Designing a nanobody against arginyl-tRNA synthetase

An asparagine in a surface loop marks out this site on arginyl-tRNA synthetase from Enterobacteriaceae, the enzyme that loads arginine onto its tRNA. Its amide can both give and accept hydrogen bonds, and it lies between a helix and a strand with an open edge. The binder is a nanobody of 117 residues. All structures and binding outcomes here come from a model, and none is an experimental measurement.

Target sequence: MNIQALLSEKVSQAMIAAGAPADCEPQVRQSAKVQFGDYQANGMMAVAKKLGMAPRQLAEQVLTHLDLNGIASKVEIAGPGFINIFSRPGISGAARSAGAGFRSSGRHPTD

Starting nanobody: QVQLVESGGGLVQAGDSLRLSCAASGRTSSLNEMGWFRQAPGKERERVASIDLRDGSTDYADSVKGRFTISRDNAKRTLYLQMNTLKPEDTAVYYCAAKAGPTTLYWGQGTQVTVSS

Numbering runs sequentially along each chain and follows no antibody scheme. At the start, the binder's framework residues Gln39, Arg45, Tyr95 and Trp107 surround that asparagine, the target's Asn69. The binder's third variable loop, CDR3, runs alongside the target strand from Ser73 to Ile77. Each step alters the best design so far and is compared with it.

Q: What happens when the binder's Asp59 goes to Asn in CDR2 and Lys99 to Arg in CDR3?

A: Predicted binding is essentially unchanged, and the starting design stays. Position 59 has no lasting contact in either form. Lys99 only grazes the target's Thr64, and arginine keeps the positive charge without finding a partner.

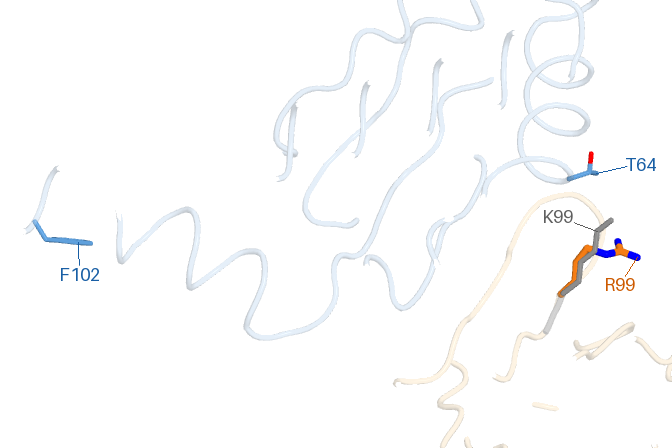
Lys99 to Arg near the target's Thr64 and Phe102, with the old side chain gray, the new one orange and target residues blue. The close-ups each come from a single predicted structure, whose polar contacts are dashed; the text follows the consensus of the predictions, so the two can differ.

Q: How about Thr58 to Asp in CDR2, together with Tyr106 to Phe in CDR3?

A: The pair is predicted to impair binding and is dropped. Thr58 makes no regular contact, while Tyr106 rests against the target's Lys74. The model cannot place the variant with confidence, so either the added charge or the missing hydroxyl could be responsible.

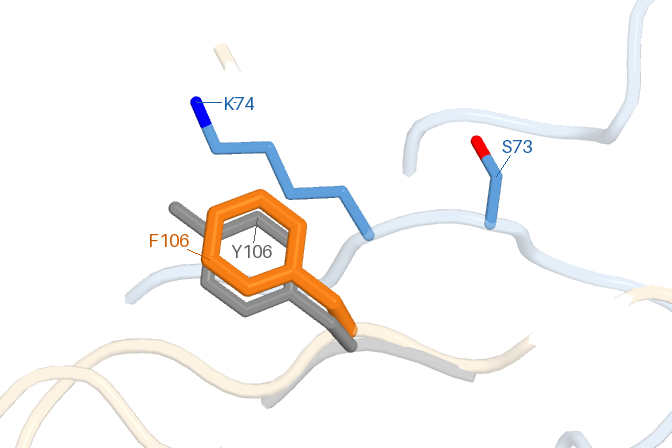
Tyr106 to Phe, with the target's Ser73 and Lys74.

Q: Suppose Tyr106 goes to Asp, with nothing else altered?

A: The calculation strongly disfavors it, and tyrosine stays. Aspartate might seem a natural partner for the target's Lys74, but no reliable complex emerges. A lysine has a long hydrocarbon stem, and tyrosine's broad ring may suit that surface better than a short acid does.

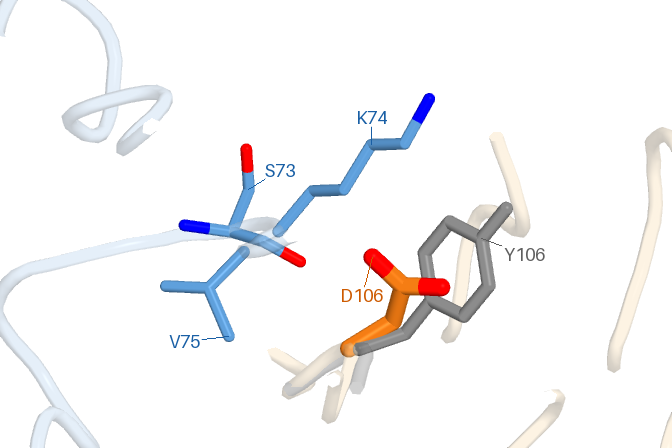
Tyr106 to Asp, laid onto the earlier pose, with the target's Ser73, Lys74 and Val75.

Q: What does Thr104 to His do in CDR3?

A: This variant is far less likely to bind, by the model, and is set aside. Thr104 nestles against the target's Lys74 and Glu76, neighbors on one face of the strand. An imidazole ring may fit poorly there, though the variant's position is too uncertain to tell.

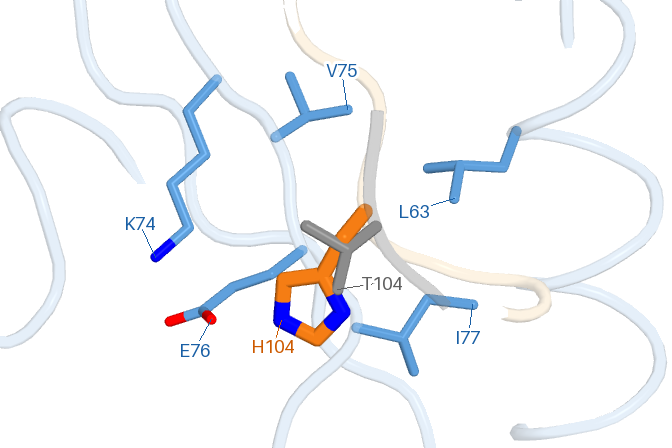
Thr104 to His, laid onto the earlier pose, with the target's Leu63 and Lys74 through Ile77.

Q: And Ser57 to Tyr, in CDR2?

A: It is predicted to diminish binding, so serine remains. Ser57 has no consistent contact to lose, yet with the large ring the model no longer settles on a binding arrangement. The contacts offer no explanation.

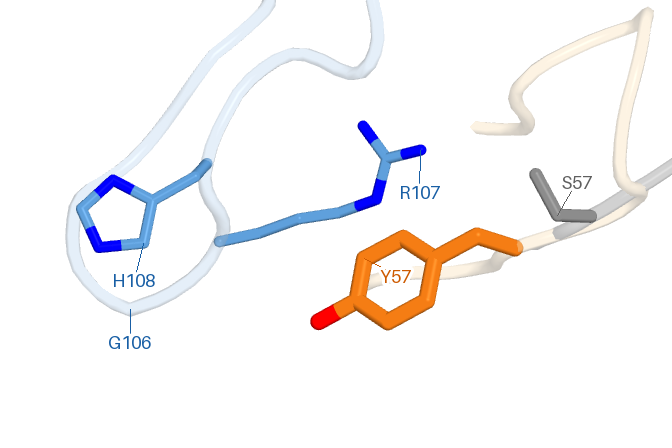
Ser57 to Tyr, with the target's Gly106, Arg107 and His108.

Q: What comes of Ser50 to Ile, at the start of CDR2?

A: The calculation disfavors the change, and it is not kept. Ser50 also lacks a regular partner on the target. A branched, oily side chain here leaves the docking uncertain, for reasons the contacts do not reveal.

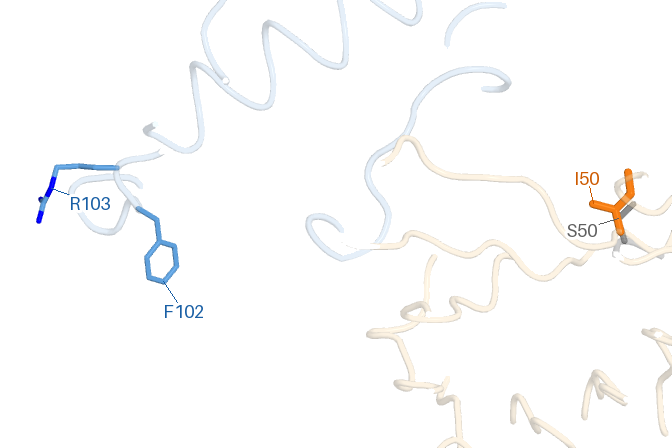
Ser50 to Ile, with the target's Phe102 and Arg103.

Q: What about Ser50 to His along with Thr58 to Leu, both in CDR2?

A: Together they are predicted to boost binding, and both enter the best design so far. Neither position holds a lasting contact before or after. The benefit may be indirect, perhaps through the nanobody's own shape, and this step cannot divide the credit.

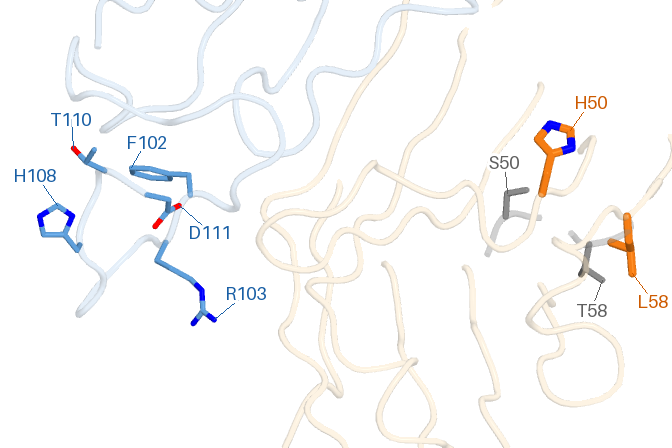
Ser50 to His and Thr58 to Leu, with the target's Phe102, Arg103, His108, Thr110 and Asp111.

Q: Within CDR3, what follows from Pro102 to Ile plus Leu105 to Phe?

A: Binding is predicted to diminish sharply, and neither is kept. The binder's Pro102 leans on the target's Glu60. Leu105 sits against the target's Leu63 and Val75 and shares a backbone hydrogen bond with Val75. The variant has no dependable placement. Losing proline's rigidity or crowding the leucine's niche could each account for that.

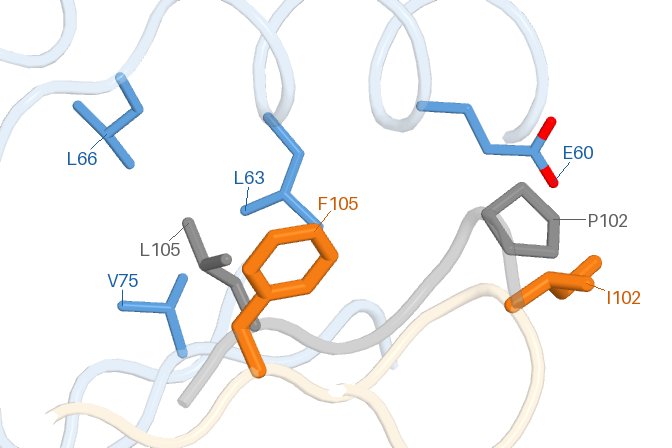
Pro102 to Ile and Leu105 to Phe, with the target's Glu60, Leu63, Leu66 and Val75.

Q: What if His50 goes back to Ser while Leu58 stays?

A: The reversal is predicted to impair binding, so His50 is retained. The nanobody shifts, Ser50 brushes the target's Phe102, and the binder's Gly108 gains a backbone hydrogen bond to the target's Arg88. Despite those additions, histidine is preferred alongside Leu58, although it has no persistent contact itself.

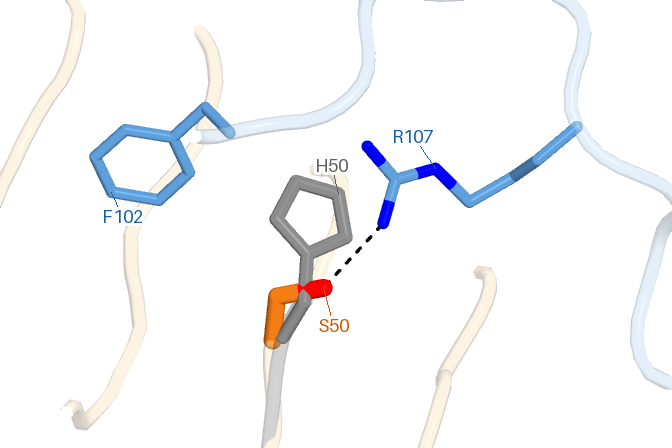
His50 to Ser, with the old binder laid onto the new pose, near the target's Phe102 and Arg107.

Q: Turning to CDR1, how do Ser29 to Asp and Glu33 to Thr fare?

A: The model finds this pair much less likely to bind, and it is discarded. Neither position engages the target in either version, but the nanobody's placement moves. Relocating a negative charge might disturb the loops, though the contacts do not show a cause.

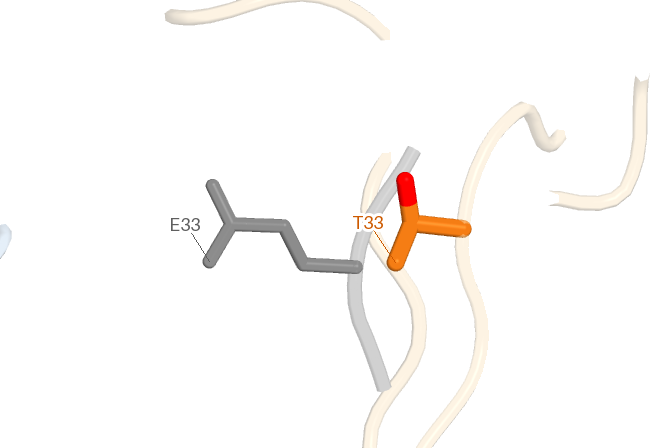
Glu33 to Thr, with no target residue near enough to be drawn.

Q: What is the effect of Thr103 to Asp with Leu105 to Met, in CDR3?

A: They are predicted to impair binding severely and are left behind. Asp103 keeps threonine's packing and backbone hydrogen bond with the target's Ile77, and adds a salt bridge to the target's Arg56. Met105 keeps the backbone bond to Val75 and the contact with Leu63, but loses the packing against Val75. Whichever change does the harm, a new salt bridge does not guarantee a better design.

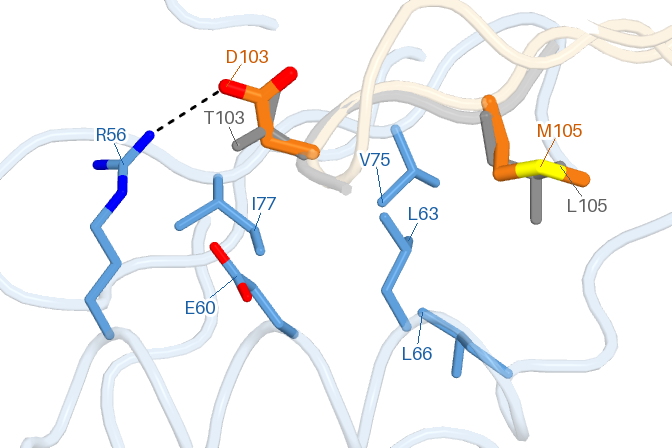
Thr103 to Asp and Leu105 to Met, with the target's Arg56, Glu60, Leu63, Leu66, Val75 and Ile77.

Q: How does the design respond to Lys99 to Leu in CDR3?

A: The change is heavily disfavored by the calculation, and lysine stays. Lys99 only skims the target's Leu63 and Thr64, yet leucine leaves no trustworthy complex. Since arginine was tolerated in an earlier pair, a long, positively charged side chain may be what matters.

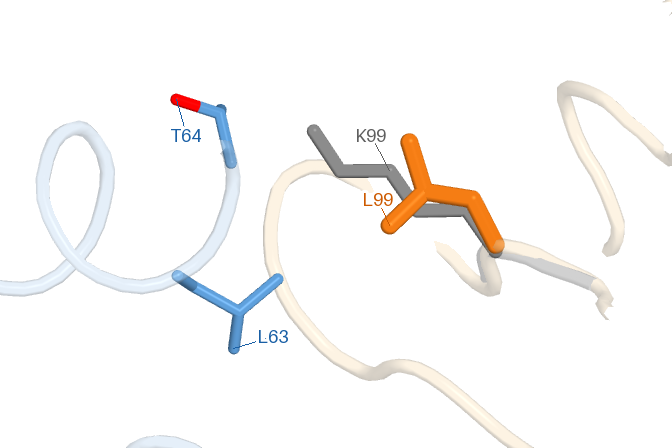
Lys99 to Leu, laid onto the earlier pose, with the target's Leu63 and Thr64.

Q: What would Thr104 to Ile do?

A: A large drop in binding is predicted, so threonine is kept. Isoleucine still meets the target's Lys74 but loses Glu76. The nanobody shifts, and its Leu105 slips off the target's Val75. Isoleucine branches like threonine but is larger and lacks the hydroxyl, which may suit these charged neighbors poorly.

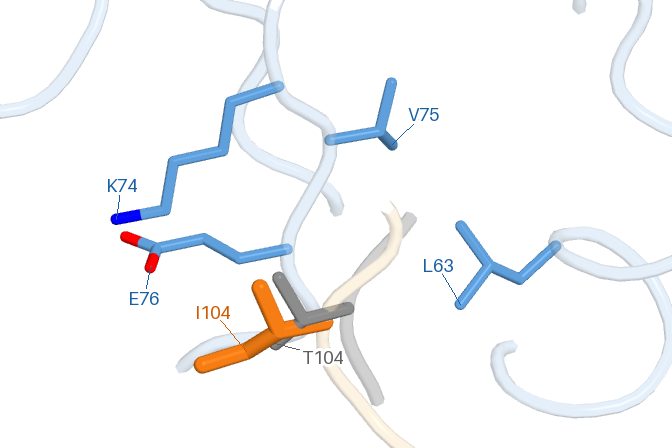
Thr104 to Ile, with the target's Leu63, Lys74, Val75 and Glu76.

Q: And Gly35 to Thr, at the end of CDR1?

A: This is predicted to improve binding, and Thr35 joins His50 and Leu58 in the best design so far. Neither glycine nor threonine has a regular target contact. Threonine favors strand conformations and may steady the nanobody, but that is an inference. The binder's Leu105 loses its packing against the target's Val75 here too, so that loss alone probably does not explain the earlier setbacks.

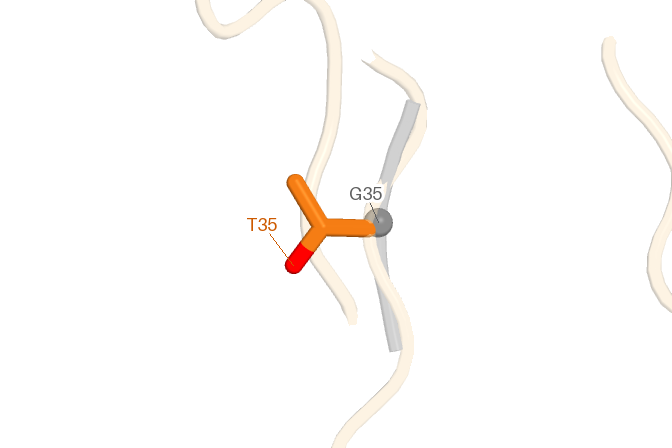
Gly35 to Thr, with no target residue within drawing range.

Q: What results from Pro102 to Thr combined with Leu105 to Phe?

A: The calculation weighs heavily against the pair, and it is not adopted. Thr102 hydrogen bonds to the target's Glu60, where proline simply rested. Phe105 retains the contact with Leu63 and the backbone bond to Val75. These contacts look reasonable and do not explain the decline. Both designs carrying Phe105 fare badly, but both also lack the proline.

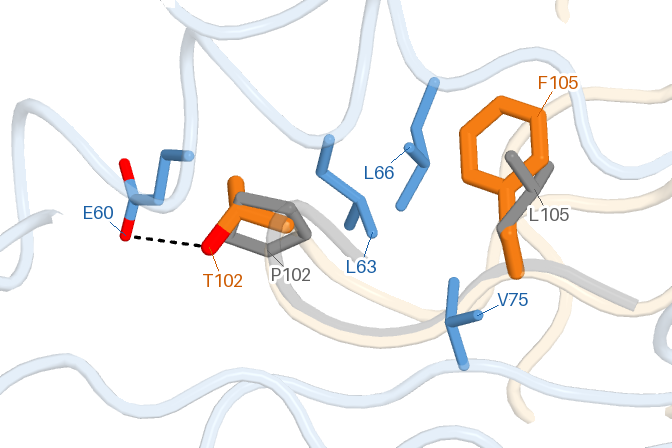
Pro102 to Thr and Leu105 to Phe, with the target's Glu60, Leu63, Leu66 and Val75.

Q: How about Pro102 to Ala with Tyr106 to Val?

A: By the model, the variant is far less likely to bind, and both changes are dropped. They remove the rings lying against the target's Glu60 and Lys74, and no convincing complex forms. A looser loop or a smaller contact surface could be at fault.

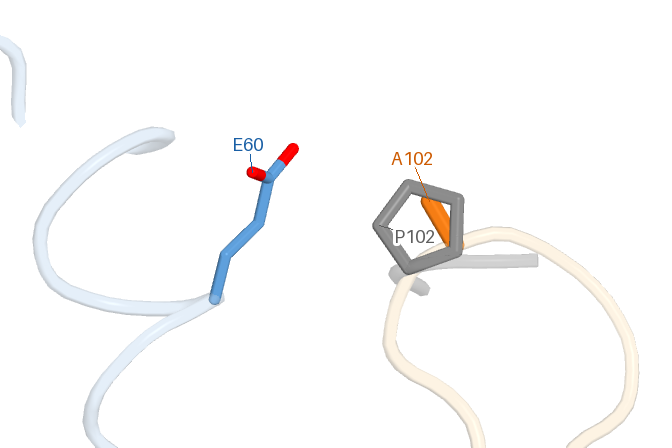
Pro102 to Ala, laid onto the earlier pose, with the target's Glu60.

Q: What does Glu33 to Thr do by itself in CDR1?

A: It is predicted to diminish binding, and glutamate stays. Position 33 again has no stable contact, but elsewhere the binder's Arg45 stops packing against the target's Asn69, which suggests an indirect effect. The drop is milder than with Ser29 to Asp included, though the underlying design now differs too.

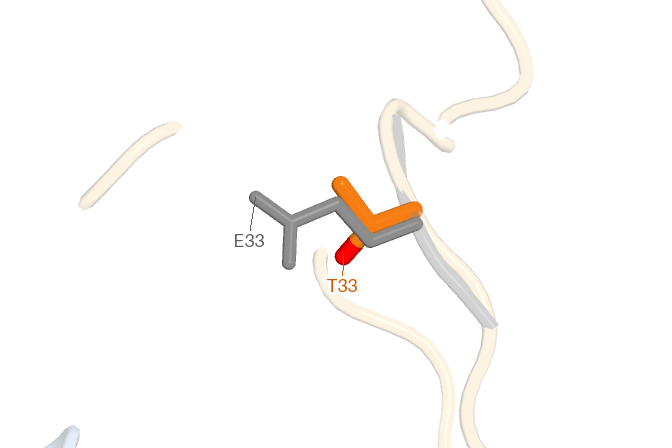
Glu33 to Thr, with no target residue close enough to appear.

Q: What happens with Thr104 to Ser?

A: The calculation disfavors it strongly, and Thr104 remains. Serine keeps the hydroxyl but lacks the methyl group of the threonine that fits against the target's Lys74 and Glu76, and the model cannot position the variant reliably. Taken with histidine and isoleucine, this suggests that the position needs both threonine's compact branch and its polarity.

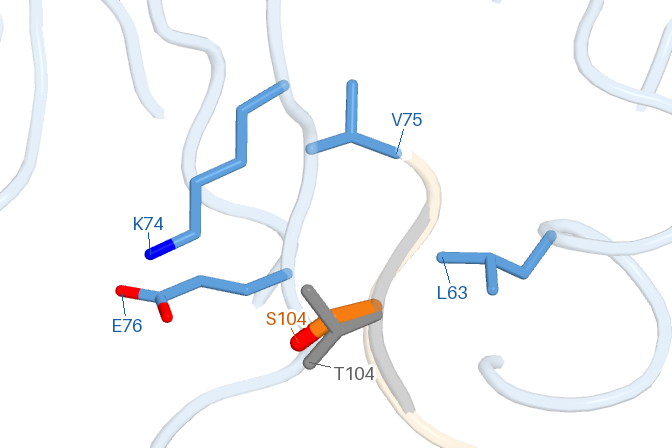
Thr104 to Ser, with the target's Leu63, Lys74, Val75 and Glu76.

The best design overall carries Gly35 to Thr, Ser50 to His and Thr58 to Leu. It is predicted to bind far better than the start, with a confidently modelled interface.

Final nanobody: QVQLVESGGGLVQAGDSLRLSCAASGRTSSLNEMTWFRQAPGKERERVAHIDLRDGSLDYADSVKGRFTISRDNAKRTLYLQMNTLKPEDTAVYYCAAKAGPTTLYWGQGTQVTVSS

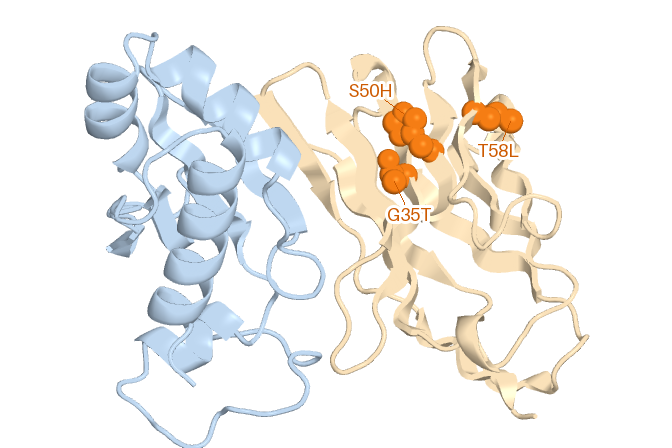
The whole final complex, with the target pale blue, the binder pale orange and side chains that differ from the start as orange spheres.

So what does this target want? The predictions favor a CDR3 that pairs with the target's strand through backbone hydrogen bonds: Thr103 to Ile77, Leu105 to Val75, and the adjoining framework Trp107 to Ser73. Among side chains, they favor compact, polar threonine at 104 against Lys74 and Glu76, and tyrosine's ring at 106 against Lys74. Rigid Pro102 by Glu60, Thr103 on Ile77 and aliphatic Leu105 on Leu63 also look worth keeping, though they were only changed in pairs.

The binder's framework, never varied here, carries the rest of the modelled interface. Gln39 and Arg45 hydrogen bond to the target's Asn69, and Arg45 forms a salt bridge with Asp67, despite sitting near the like-charged Lys10. Tyr95 and Trp107 lay aromatic surfaces on the same target loop, and Gln1 hydrogen bonds to Lys74.

The predictions argue against reshaping residues 102 to 106 of the binder, even for a new salt bridge or hydrogen bond, and against leucine at 99, threonine at 33, isoleucine at 50 or tyrosine at 57. The gains they favor lie outside the direct contacts: threonine at 35, and histidine at 50 in the company of leucine at 58.